Reworking an antibody Fv against the sulfur reduction protein DsrE

The surface covered here is a mixed one: helix, strand and loop side by side, rich in glutamate, with an arginine and a few greasy or small polar residues between the acids. It belongs to the sulfur reduction protein DsrE from an unclassified Candidatus Bathyarchaeota. The binder is an antibody Fv. Every structure and effect below is a plausible model prediction that no experiment has checked.

Target sequence: MHFLFIISNPRLLIHLLGIAQASKEREHEVTIFFNEESVKLLLDHSALRGLEADMLACVTACEYSGIQEKDFVDGARMTSLGEVITIMEEADRTLFLG
Starting binder, heavy then light chain: VH: EVQLQESGPSLVKPSQTLSLTCSVTGDSVTNRGLSWIRKFPGNKLEYMGYIGKSGGTNYHPSLKSRISITRDTSKNQYYLQLNSVTTEDTATYYCASLRKYVWGAGTTVTVSS VL: DIVLTQSPATLSVTPGDSVSLSCRASQSVYKNLHWYQQKSHESPRLLIKYANQRMSGIPSRFSGSGSGTDFTLSINSVETEDFGMYFCQQFFENPPTFGGGTKLEIK

In silico complex, binder last:
């Protein structure tokens, strides 16, 4: 199955990691969209170490925070809400954290 | 493994409606969305439109007045309908799941008198 | 719509040559740029997703680089099976759009 997680509250990182790990252990495809203040989590290489997921960051949130794509953990990229909507439309489950 | 196969007429007269079918194997049409894309002589590719997992459609503005994308869940097929064709609609037509990077082999349609 | 401009339109080379194909976007697509190969009478085959992620089964002589508006597909030591059309595609936003293609042909 393909799971899309949308995280907007960075305080929910622990819950995100637990659910994403459980999904990968069941061989599900995981995509995580980091929105609002949560985009800052992508700068923390140790906090996301070992996470096996496609990691997407809201372009607008990154611009407001002065965050550049080059500073992200490996495997993360910026994208628009337009791409996220198409991913959500095709995902089997979408979970909102925050 | 998902496979897509286009089918339909190879020749259509101007002003008629072009109707194509995309047959899906290895998955259900209720589990994914699908795009129609065409390649003109000269190799230019054009996105035509999309039908989503829920059945909602999105069409390129240049085609919106004459395109229709539908599906039949019992036959596991998608359909493209393009009304009022001209010779400028001569192309190879593809159905594709762009998010899964799967394309059909394409079917060439010539619009000619 | 985001316009993708590929250059050159045609690239004539001898097997063993190394080549670079360019794709330029009319606005930043960040890393949302994909490279396809299409040989005659075949469906397009994805080579590189998200600017630089080579797909499984694609030879290591293919590589992608760039972000923002400037992207390059590199083929190190072209082989005879590499001749054909190459397209870039963006899906940063709707509608997805494609470059005009580069034809790689034998000199």
């Amino acid at each position: 199955m393909h799971f899309l997680f949308i995280i907007s509250n960075p305080r929910l990182l622990i819950h995100l990691l637990g659910i994403a790990q459980a999904s990968k252990e069941r061989e599900h495809e995981v995509t995580i969209f980091f929105n609002e203040e949560s985009v800052k989590l992508l700068l923390d290489h140790s906090a996301l170490r070992g996470l096996e997921a496609d990691m997407l960051a809201c372009v607008t949130a990154c611009e407001y925070s002065g965050i550049q794509e080059k500073d992200f953990v490996d495997g993360a990229r910026m994208t628009s809400l337009g791409e996220v909507i198409t991913i959500m439309e095709e995902a089997d489950r979408t979970l909102f954290l925050g | 493994e998902v496979q897509l196969q286009e089918s339909g007429p190879s020749l259509v007269k101007p002003s008629q409606t072009l109707s194509l079918t995309c047959s899906v194997t290895g998955d259900s049409v209720t589990n994914r969305g699908l795009s129609w894309i065409r390649k003109f002589p000269g190799n230019k590719l054009e996105y035509m439109g999309y039908i989503g997992k829920s059945g909602g459609t999105n069409y390129h503005p240049s085609l919106k007045s004459r395109i229709s994308i539908t599906r039949d869940t019992s036959k596991n097929q998608y359909y493209l309908q393009l009304n009022s064709v001209t010779t400028e609609d001569t192309a190879t037509y593809y159905c594709a799941s762009l998010r899964k990077y799967v394309w059909g082999a394409g079917t060439t349609v010539t619009v000619s008198s | 719509d985001i316009v993708l401009t590929q250059s050159p339109a045609t690239l004539s080379v001898t097997p063993g040559d190394s080549v670079s194909l360019s794709c330029r976007a009319s606005q930043s697509v960040y890393k949302n740029l994909h490279w396809y190969q299409q040989k005659s009478h075949e469906s397009p085959r994805l080579l590189i997703k998200y600017a630089n992620q080579r797909m499984s089964g694609i030879p290591s002589r293919f590589s992608g680089s760039g972000s923002g508006t400037d992207f390059t597909l590199s083929i190190n030591s072209v082989e005879t099976e590499d001749f054909g059309m190459y397209f870039c595609q963006q899906f940063f936003e709707n509608p997805p759009t494609f470059g005009g293609g580069t034809k790689l042909e034998i000199k």

Residues are numbered sequentially along each chain. The prefixes H: and L: mark the binder's heavy and light chains; residues without a prefix belong to the target. In the starting model, the heavy chain faces the acids: H:Tyr50 hydrogen-bonds to Glu90, H:Lys53 pairs with Asp92 and H:Arg99 with Glu83. The light chain lays L:Tyr30 on Val59 and Met78, and L:Phe92 on Val59, Thr79 and Ser80. Each candidate below is compared with the incumbent, the best design so far, which at first is the starting design.

1. Modeling suggests that, upon H:Y50E, the binder loses affinity for the target. The incumbent stays. H:Tyr50, in CDR-H2, hydrogen-bonds to Glu90; the replacement glutamate cannot be placed with confidence. A likely reason is charge, since the new side chain is negative and so is Glu90.

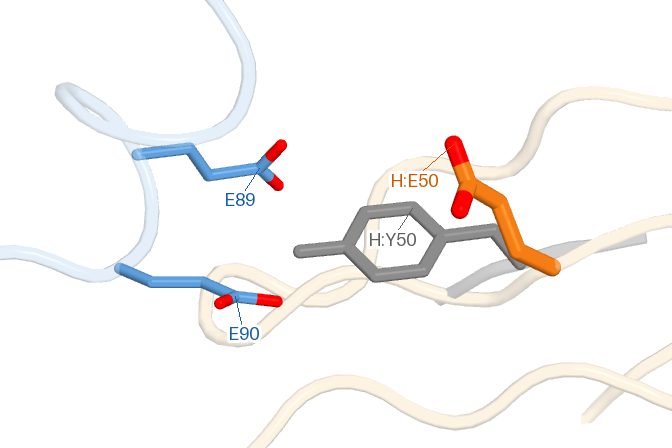
H:Y50E beside target residues Glu89 and Glu90, with the old side chain in gray, the new one in orange and the target in blue. In every panel, a dashed line is a polar contact in that particular model; some don't hold up in repeat predictions, and the text doesn't count them.

2. H:R99Y + H:K100R — predicted call: better. This candidate becomes the incumbent. Both positions are in CDR-H3. H:Arg99 pairs with Glu83, hydrogen-bonds to Thr86 and rests on Glu83, Ile87 and Glu90; H:Tyr99 instead contacts His2, Ile87 and Glu90, with a hydrogen bond to His2. H:Lys100 has a salt bridge with Glu29 that H:Arg100 does not keep. Elsewhere, H:Arg32 takes over the salt bridge to Asp92 from H:Lys53. The aromatic ring may suit the surface around Ile87, but the two replacements are not separated.

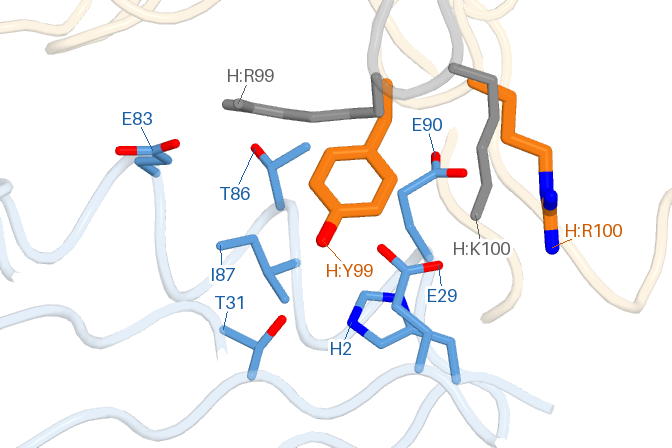
H:R99Y and H:K100R near target residues His2, Glu29, Glu83, Ile87 and Glu90.

3. Annotation for H:R32K + L:F91W: predicted affinity-reducing. The incumbent stays. In CDR-H1, H:Arg32 pairs with Asp92 and its side chain also hydrogen-bonds to the backbone of Glu90. H:Lys32 keeps the positive charge but only grazes Glu90, while H:Lys53 picks up the Asp92 salt bridge. L:Trp91, in CDR-L3, still rests on Thr86 as the phenylalanine did. The lost arginine contacts are the likelier cause, though the pair leaves this open.

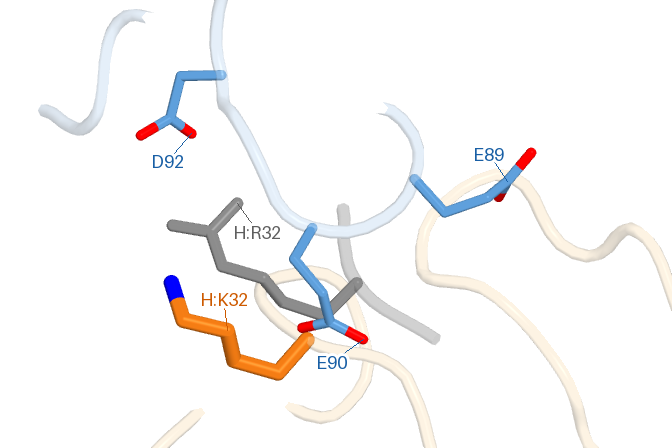
H:R32K with target residues Glu89, Glu90 and Asp92.

4. As a result of H:S97N + L:F92R, affinity toward the target is predicted to be lost, and by a wide margin. The incumbent stays. H:Ser97 has only a marginal contact with Glu90, and its replacement is not reliably placed. L:Phe92, in CDR-L3, lies against Val59, Thr79 and Ser80, and its backbone hydrogen-bonds to Ser80; no dependable position is found for L:Arg92. A charged side chain probably suits the neighborhood of Val59 poorly, but the edits came together.

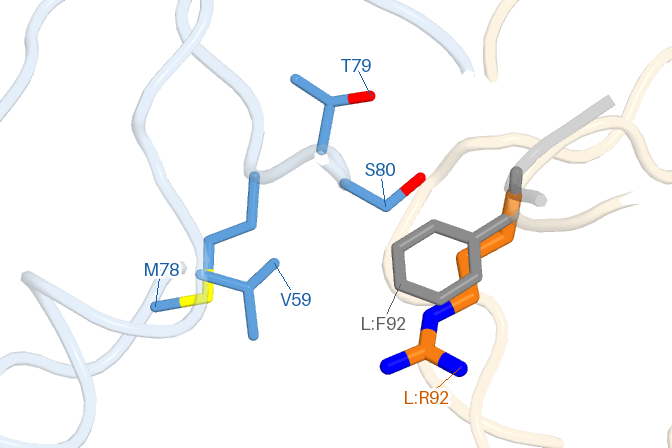
L:F92R against target residues Val59, Met78, Thr79 and Ser80.

5. Modeling suggests that, upon L:P96L, the binder gains affinity for the target. This candidate is the new incumbent. Position 96 of the light chain, in CDR-L3, has no lasting target contact before or after. Nearby, L:Phe91 comes to rest on Glu83, while L:Tyr50 gives up a hydrogen bond to the same residue. These small shifts do not explain the gain.

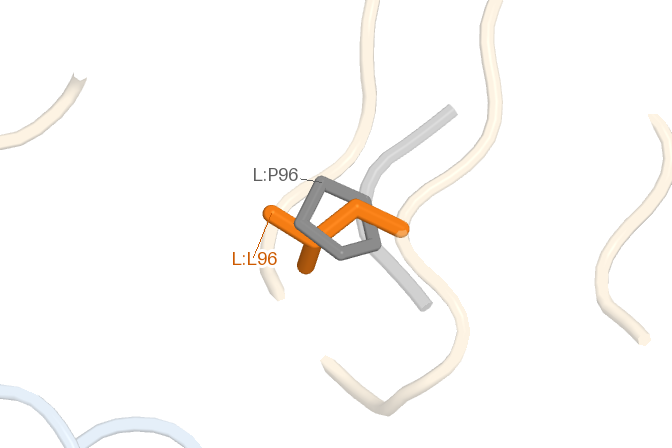
L:P96L, with no target residue close enough to be drawn.

6. L:F92S — predicted call: much worse. The incumbent stays. This replacement comes alone, at the residue that covers Val59, Thr79 and Ser80. The serine has no confident placement, and both the packing and the backbone hydrogen bond to Ser80 disappear from the model. Serine is small and polar, so it probably cannot fill the space of an aromatic ring.

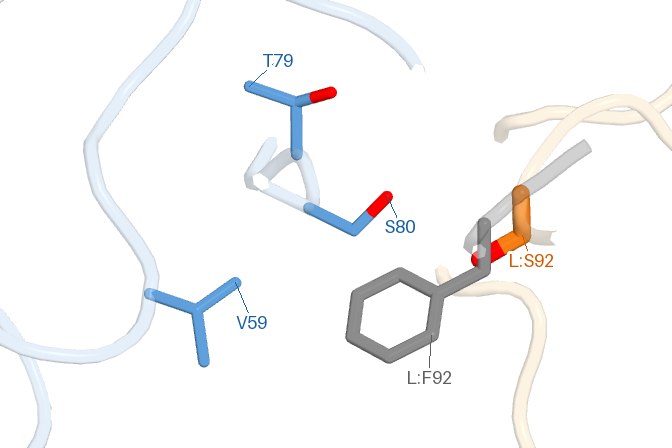
L:F92S with target residues Val59, Thr79 and Ser80.

7. Annotation for H:G33N + L:N32Y: predicted strongly affinity-reducing. The incumbent stays. H:Gly33, in CDR-H1, hydrogen-bonds to Glu90 through its backbone. L:Asn32, in CDR-L1, uses its side chain to reach both Arg77 and the backbone of Met78. Neither replacement can be placed with confidence. Both are larger than what they replace, so crowding is a reasonable guess, but the loss cannot be assigned to either one.

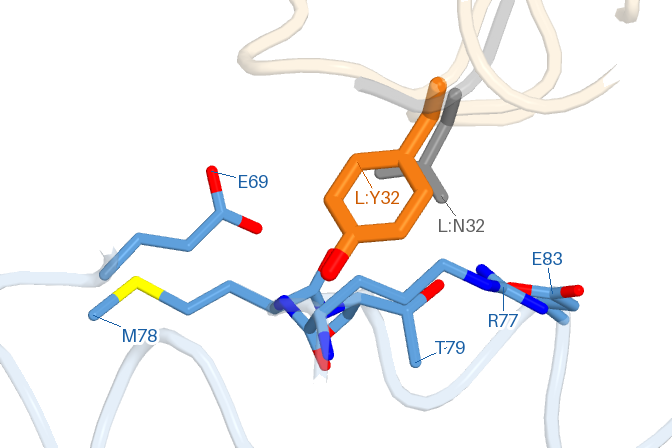
L:N32Y laid onto the earlier design's pose, near target residues Glu69, Arg77, Met78, Thr79 and Glu83.

8. As a result of L:E93Q + L:N94K, affinity toward the target is predicted to be gained. This candidate becomes the incumbent. Both positions are in CDR-L3. L:Glu93 makes a slight contact with Ser80 that glutamine does not hold, while L:Asn94, previously without a lasting contact, becomes a lysine that hydrogen-bonds to Thr86. Together the edits remove a negative charge and add a positive one, which plausibly suits so acidic a surface.

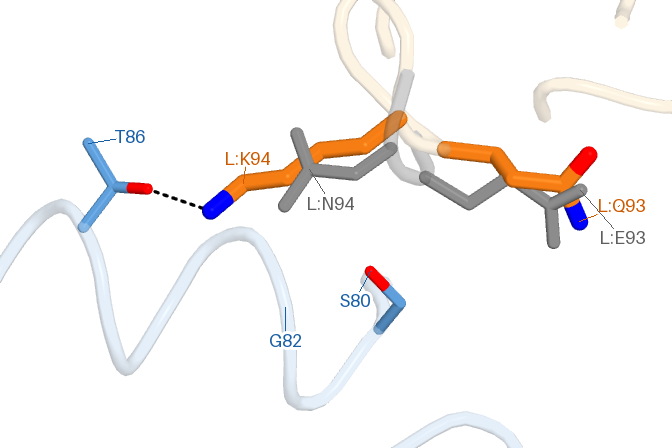
L:N94K and L:E93Q near target residues Ser80, Gly82 and Thr86.

9. Modeling suggests that, upon H:Y50F + L:F92L, the binder loses much of its affinity for the target. The incumbent stays. H:Tyr50 now rests on Thr86, Glu89 and Glu90 and hydrogen-bonds to Glu90; H:Phe50 keeps only Glu89. L:Leu92 retains Thr79, Ser80 and the backbone hydrogen bond, but loses Val59. Phenylalanine lacks the hydroxyl needed for the tyrosine's hydrogen bond, a probable part of the loss, though L:F92L may share it.

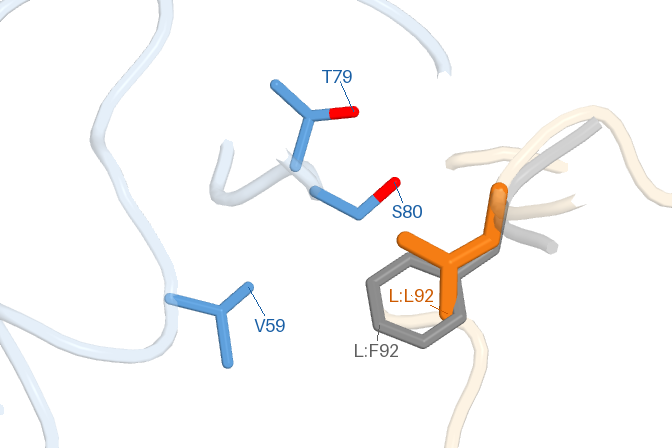
L:F92L with target residues Val59, Thr79 and Ser80.

10. H:G52R + H:S54R — predicted call: much worse. The incumbent stays. Both sit in CDR-H2 near Glu89. H:Arg52 rests on that glutamate, where glycine barely reached it, but H:Ser54 had hydrogen-bonded to it through both side chain and backbone, and H:Arg54 keeps neither bond. H:Lys53 also loses its backbone hydrogen bond to Glu89. Added positive charge apparently does not repay these losses, perhaps because two long side chains crowd the loop.

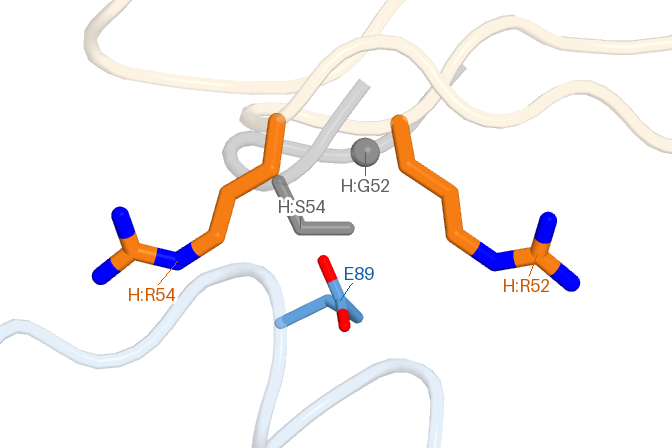
H:G52R and H:S54R around target residue Glu89.

11. Annotation for L:F91D: predicted affinity-neutral. With no clear difference, the incumbent stays. L:Phe91 rests on Arg77 and Glu83; L:Asp91 puts a negative charge near Glu83. Other contacts shift both ways: L:Asn32 gains a hydrogen bond to Glu83 but loses the one to the backbone of Met78, and H:Lys53 gains hydrogen bonds while H:Tyr50 loses its packing on Thr86. Gains and losses may roughly cancel.

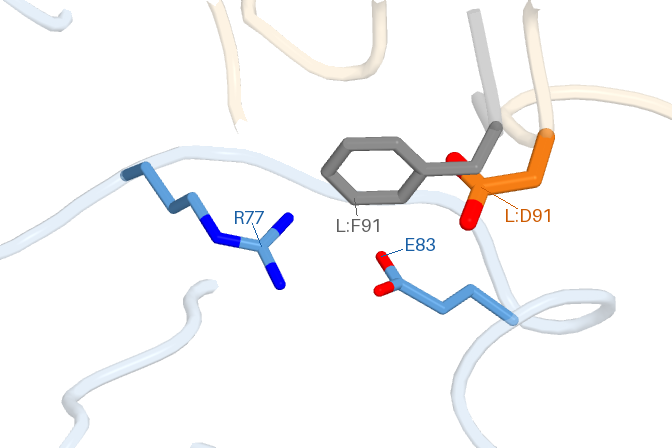
L:F91D with target residues Arg77 and Glu83.

12. As a result of H:Y50F + L:F91V, affinity toward the target is predicted to be lost, again by a wide margin. The incumbent stays. H:Phe50 still rests on Thr86 and Glu89 but loses both its packing on Glu90 and the hydrogen bond to it. L:Val91 makes only faint contact with Glu83. The missing tyrosine hydroxyl is again a plausible cause, though this too is a pair.

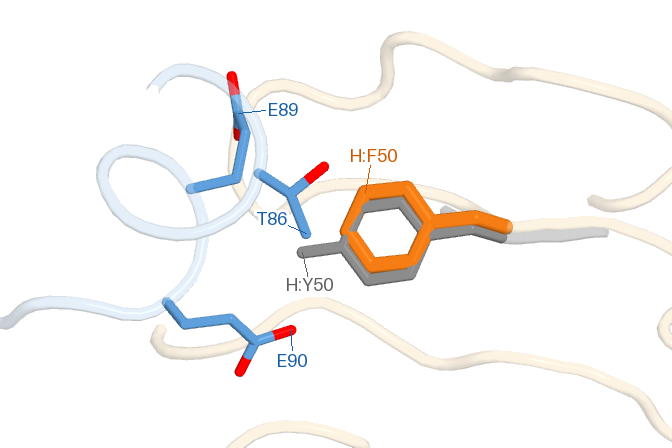
H:Y50F with target residues Thr86, Glu89 and Glu90.

13. Modeling suggests that, upon H:G33F + L:F91L, the binder loses affinity for the target. The incumbent stays. H:Phe33 packs against Thr86, Glu89 and Glu90, but the glycine's backbone hydrogen bond to Glu90 is gone. So are the H:Tyr50 hydrogen bond to Glu90 and the H:Arg32 salt bridge with Asp92, while H:Arg100 gains a salt bridge with Glu90. L:Leu91 hardly meets Glu83. The bulky ring probably disturbs its polar neighbors, though the pair blurs the cause.

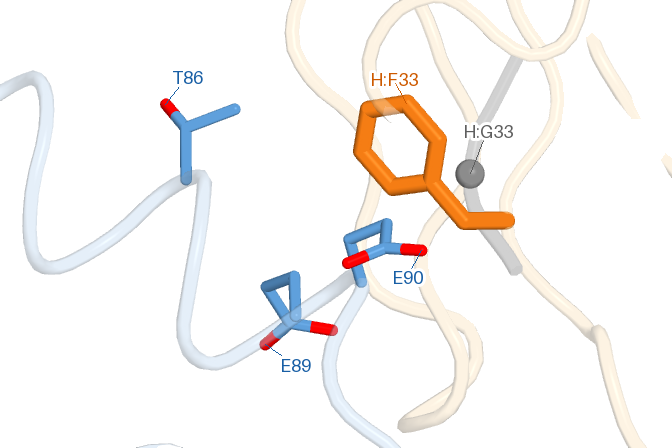
H:G33F beside target residues Thr86, Glu89 and Glu90.

14. H:S54R + L:Y30D — predicted call: much worse. The incumbent stays. H:Ser54 again gives up its hydrogen bonds to Glu89, and L:Tyr30, in CDR-L1, gives up its packing on Val59, Glu69 and Met78. Neither replacement is confidently placed. An aspartate near Glu63 and Glu69 would probably be repelled, but the share of each edit is unknown.

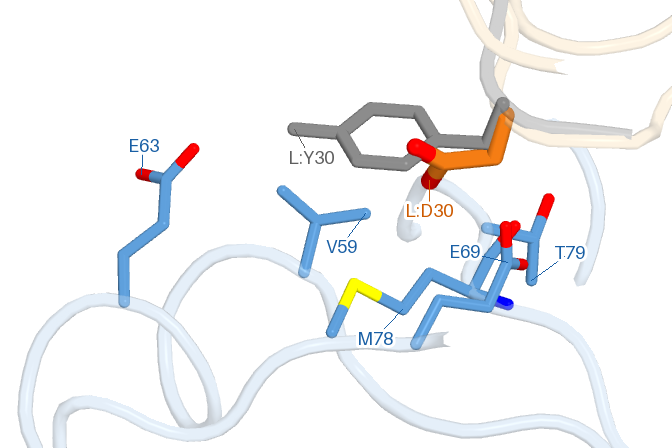
L:Y30D laid onto the earlier design's pose, near target residues Val59, Glu63, Glu69, Met78 and Thr79.

15. Annotation for H:G56S + L:Y50Q: predicted affinity-enhancing. This candidate becomes the incumbent. H:Ser56, in CDR-H2, makes a marginal contact with Glu89 where glycine had none. L:Gln50, in CDR-L2, rests on Arg77 just as the tyrosine did. So little changes that the contacts do not account for the gain, nor show which replacement brings it.

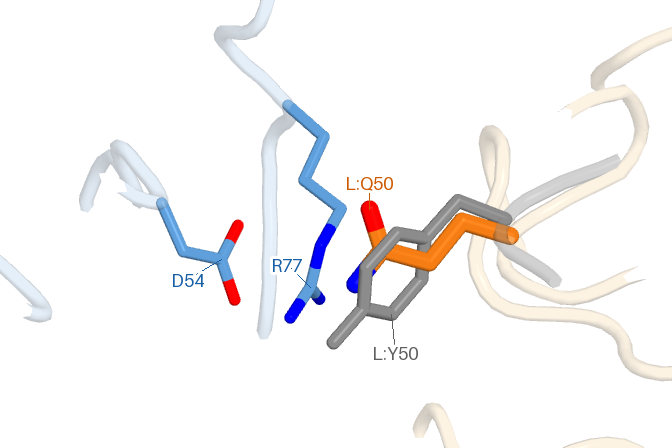
L:Y50Q with target residues Asp54 and Arg77.

16. As a result of H:R32I + L:K94N, affinity toward the target is predicted to be lost. The incumbent stays. H:Arg32 has its salt bridge with Asp92 and its hydrogen bond to the backbone of Glu90; H:Ile32 merely brushes Glu90. L:Lys94 trades its hydrogen bond to Thr86 for a faint contact between L:Asn94 and Gly82. Isoleucine has no charge to offer Asp92, a likely contributor, though both edits remove a positive charge.

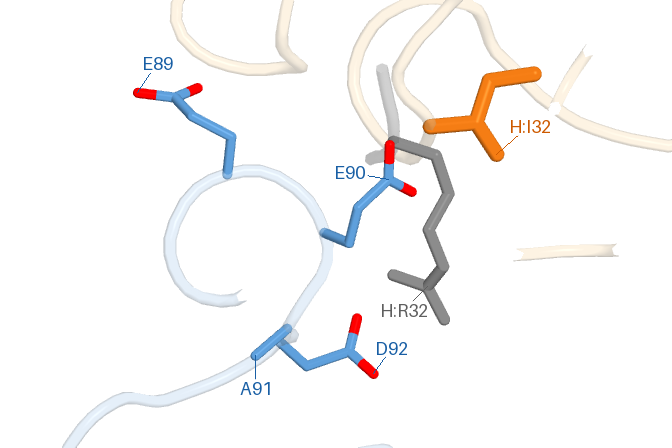
H:R32I with target residues Glu89, Glu90, Ala91 and Asp92.

The overall best is therefore the candidate from paragraph 15, predicted to bind far better than the starting design. It carries H:G56S, H:R99Y, H:K100R, L:Y50Q, L:E93Q, L:N94K and L:P96L.

Final binder, heavy then light chain: VH: EVQLQESGPSLVKPSQTLSLTCSVTGDSVTNRGLSWIRKFPGNKLEYMGYIGKSGSTNYHPSLKSRISITRDTSKNQYYLQLNSVTTEDTATYYCASLYRYVWGAGTTVTVSS VL: DIVLTQSPATLSVTPGDSVSLSCRASQSVYKNLHWYQQKSHESPRLLIKQANQRMSGIPSRFSGSGSGTDFTLSINSVETEDFGMYFCQQFFQKPLTFGGGTKLEIK

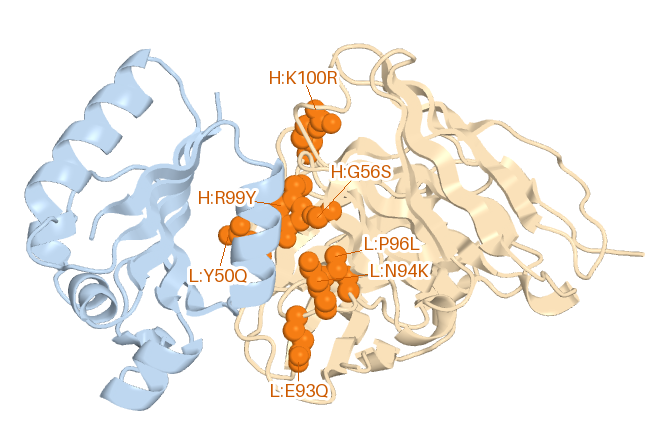
The whole final complex, with the target in pale blue, the binder in pale orange and the side chains that differ from the start as orange spheres.

What does this target want from a binder? On the heavy chain, the predictions favor tyrosine at H:50, able to both pack and hydrogen-bond at Glu90: glutamate alone does worse, and phenylalanine falls far behind in two pairs. They favor arginine at H:32, facing Asp92, over lysine or isoleucine; glycine at H:33, over asparagine or phenylalanine; and serine at H:54, over arginine. All of these comparisons come from paired edits. Tyrosine at H:99 arrives in a winning pair.

On the light chain, L:Phe92 is the clearest anchor. Serine alone costs a great deal there, and arginine and leucine fare badly in pairs. Tyrosine at L:30 and asparagine at L:32 also look worth keeping, on paired evidence. Lysine at L:94 appears helpful, while L:91 tolerates even aspartate. Leucine at L:96 helps for reasons the contacts do not show.

The things to avoid are negative charge facing the glutamates, bulk at H:33, and the loss of polar groups that reach Glu89, Glu90 or Asp92. Positive charge helps only where it fits: arginine at H:54 or L:92 appears only in candidates predicted to be much worse.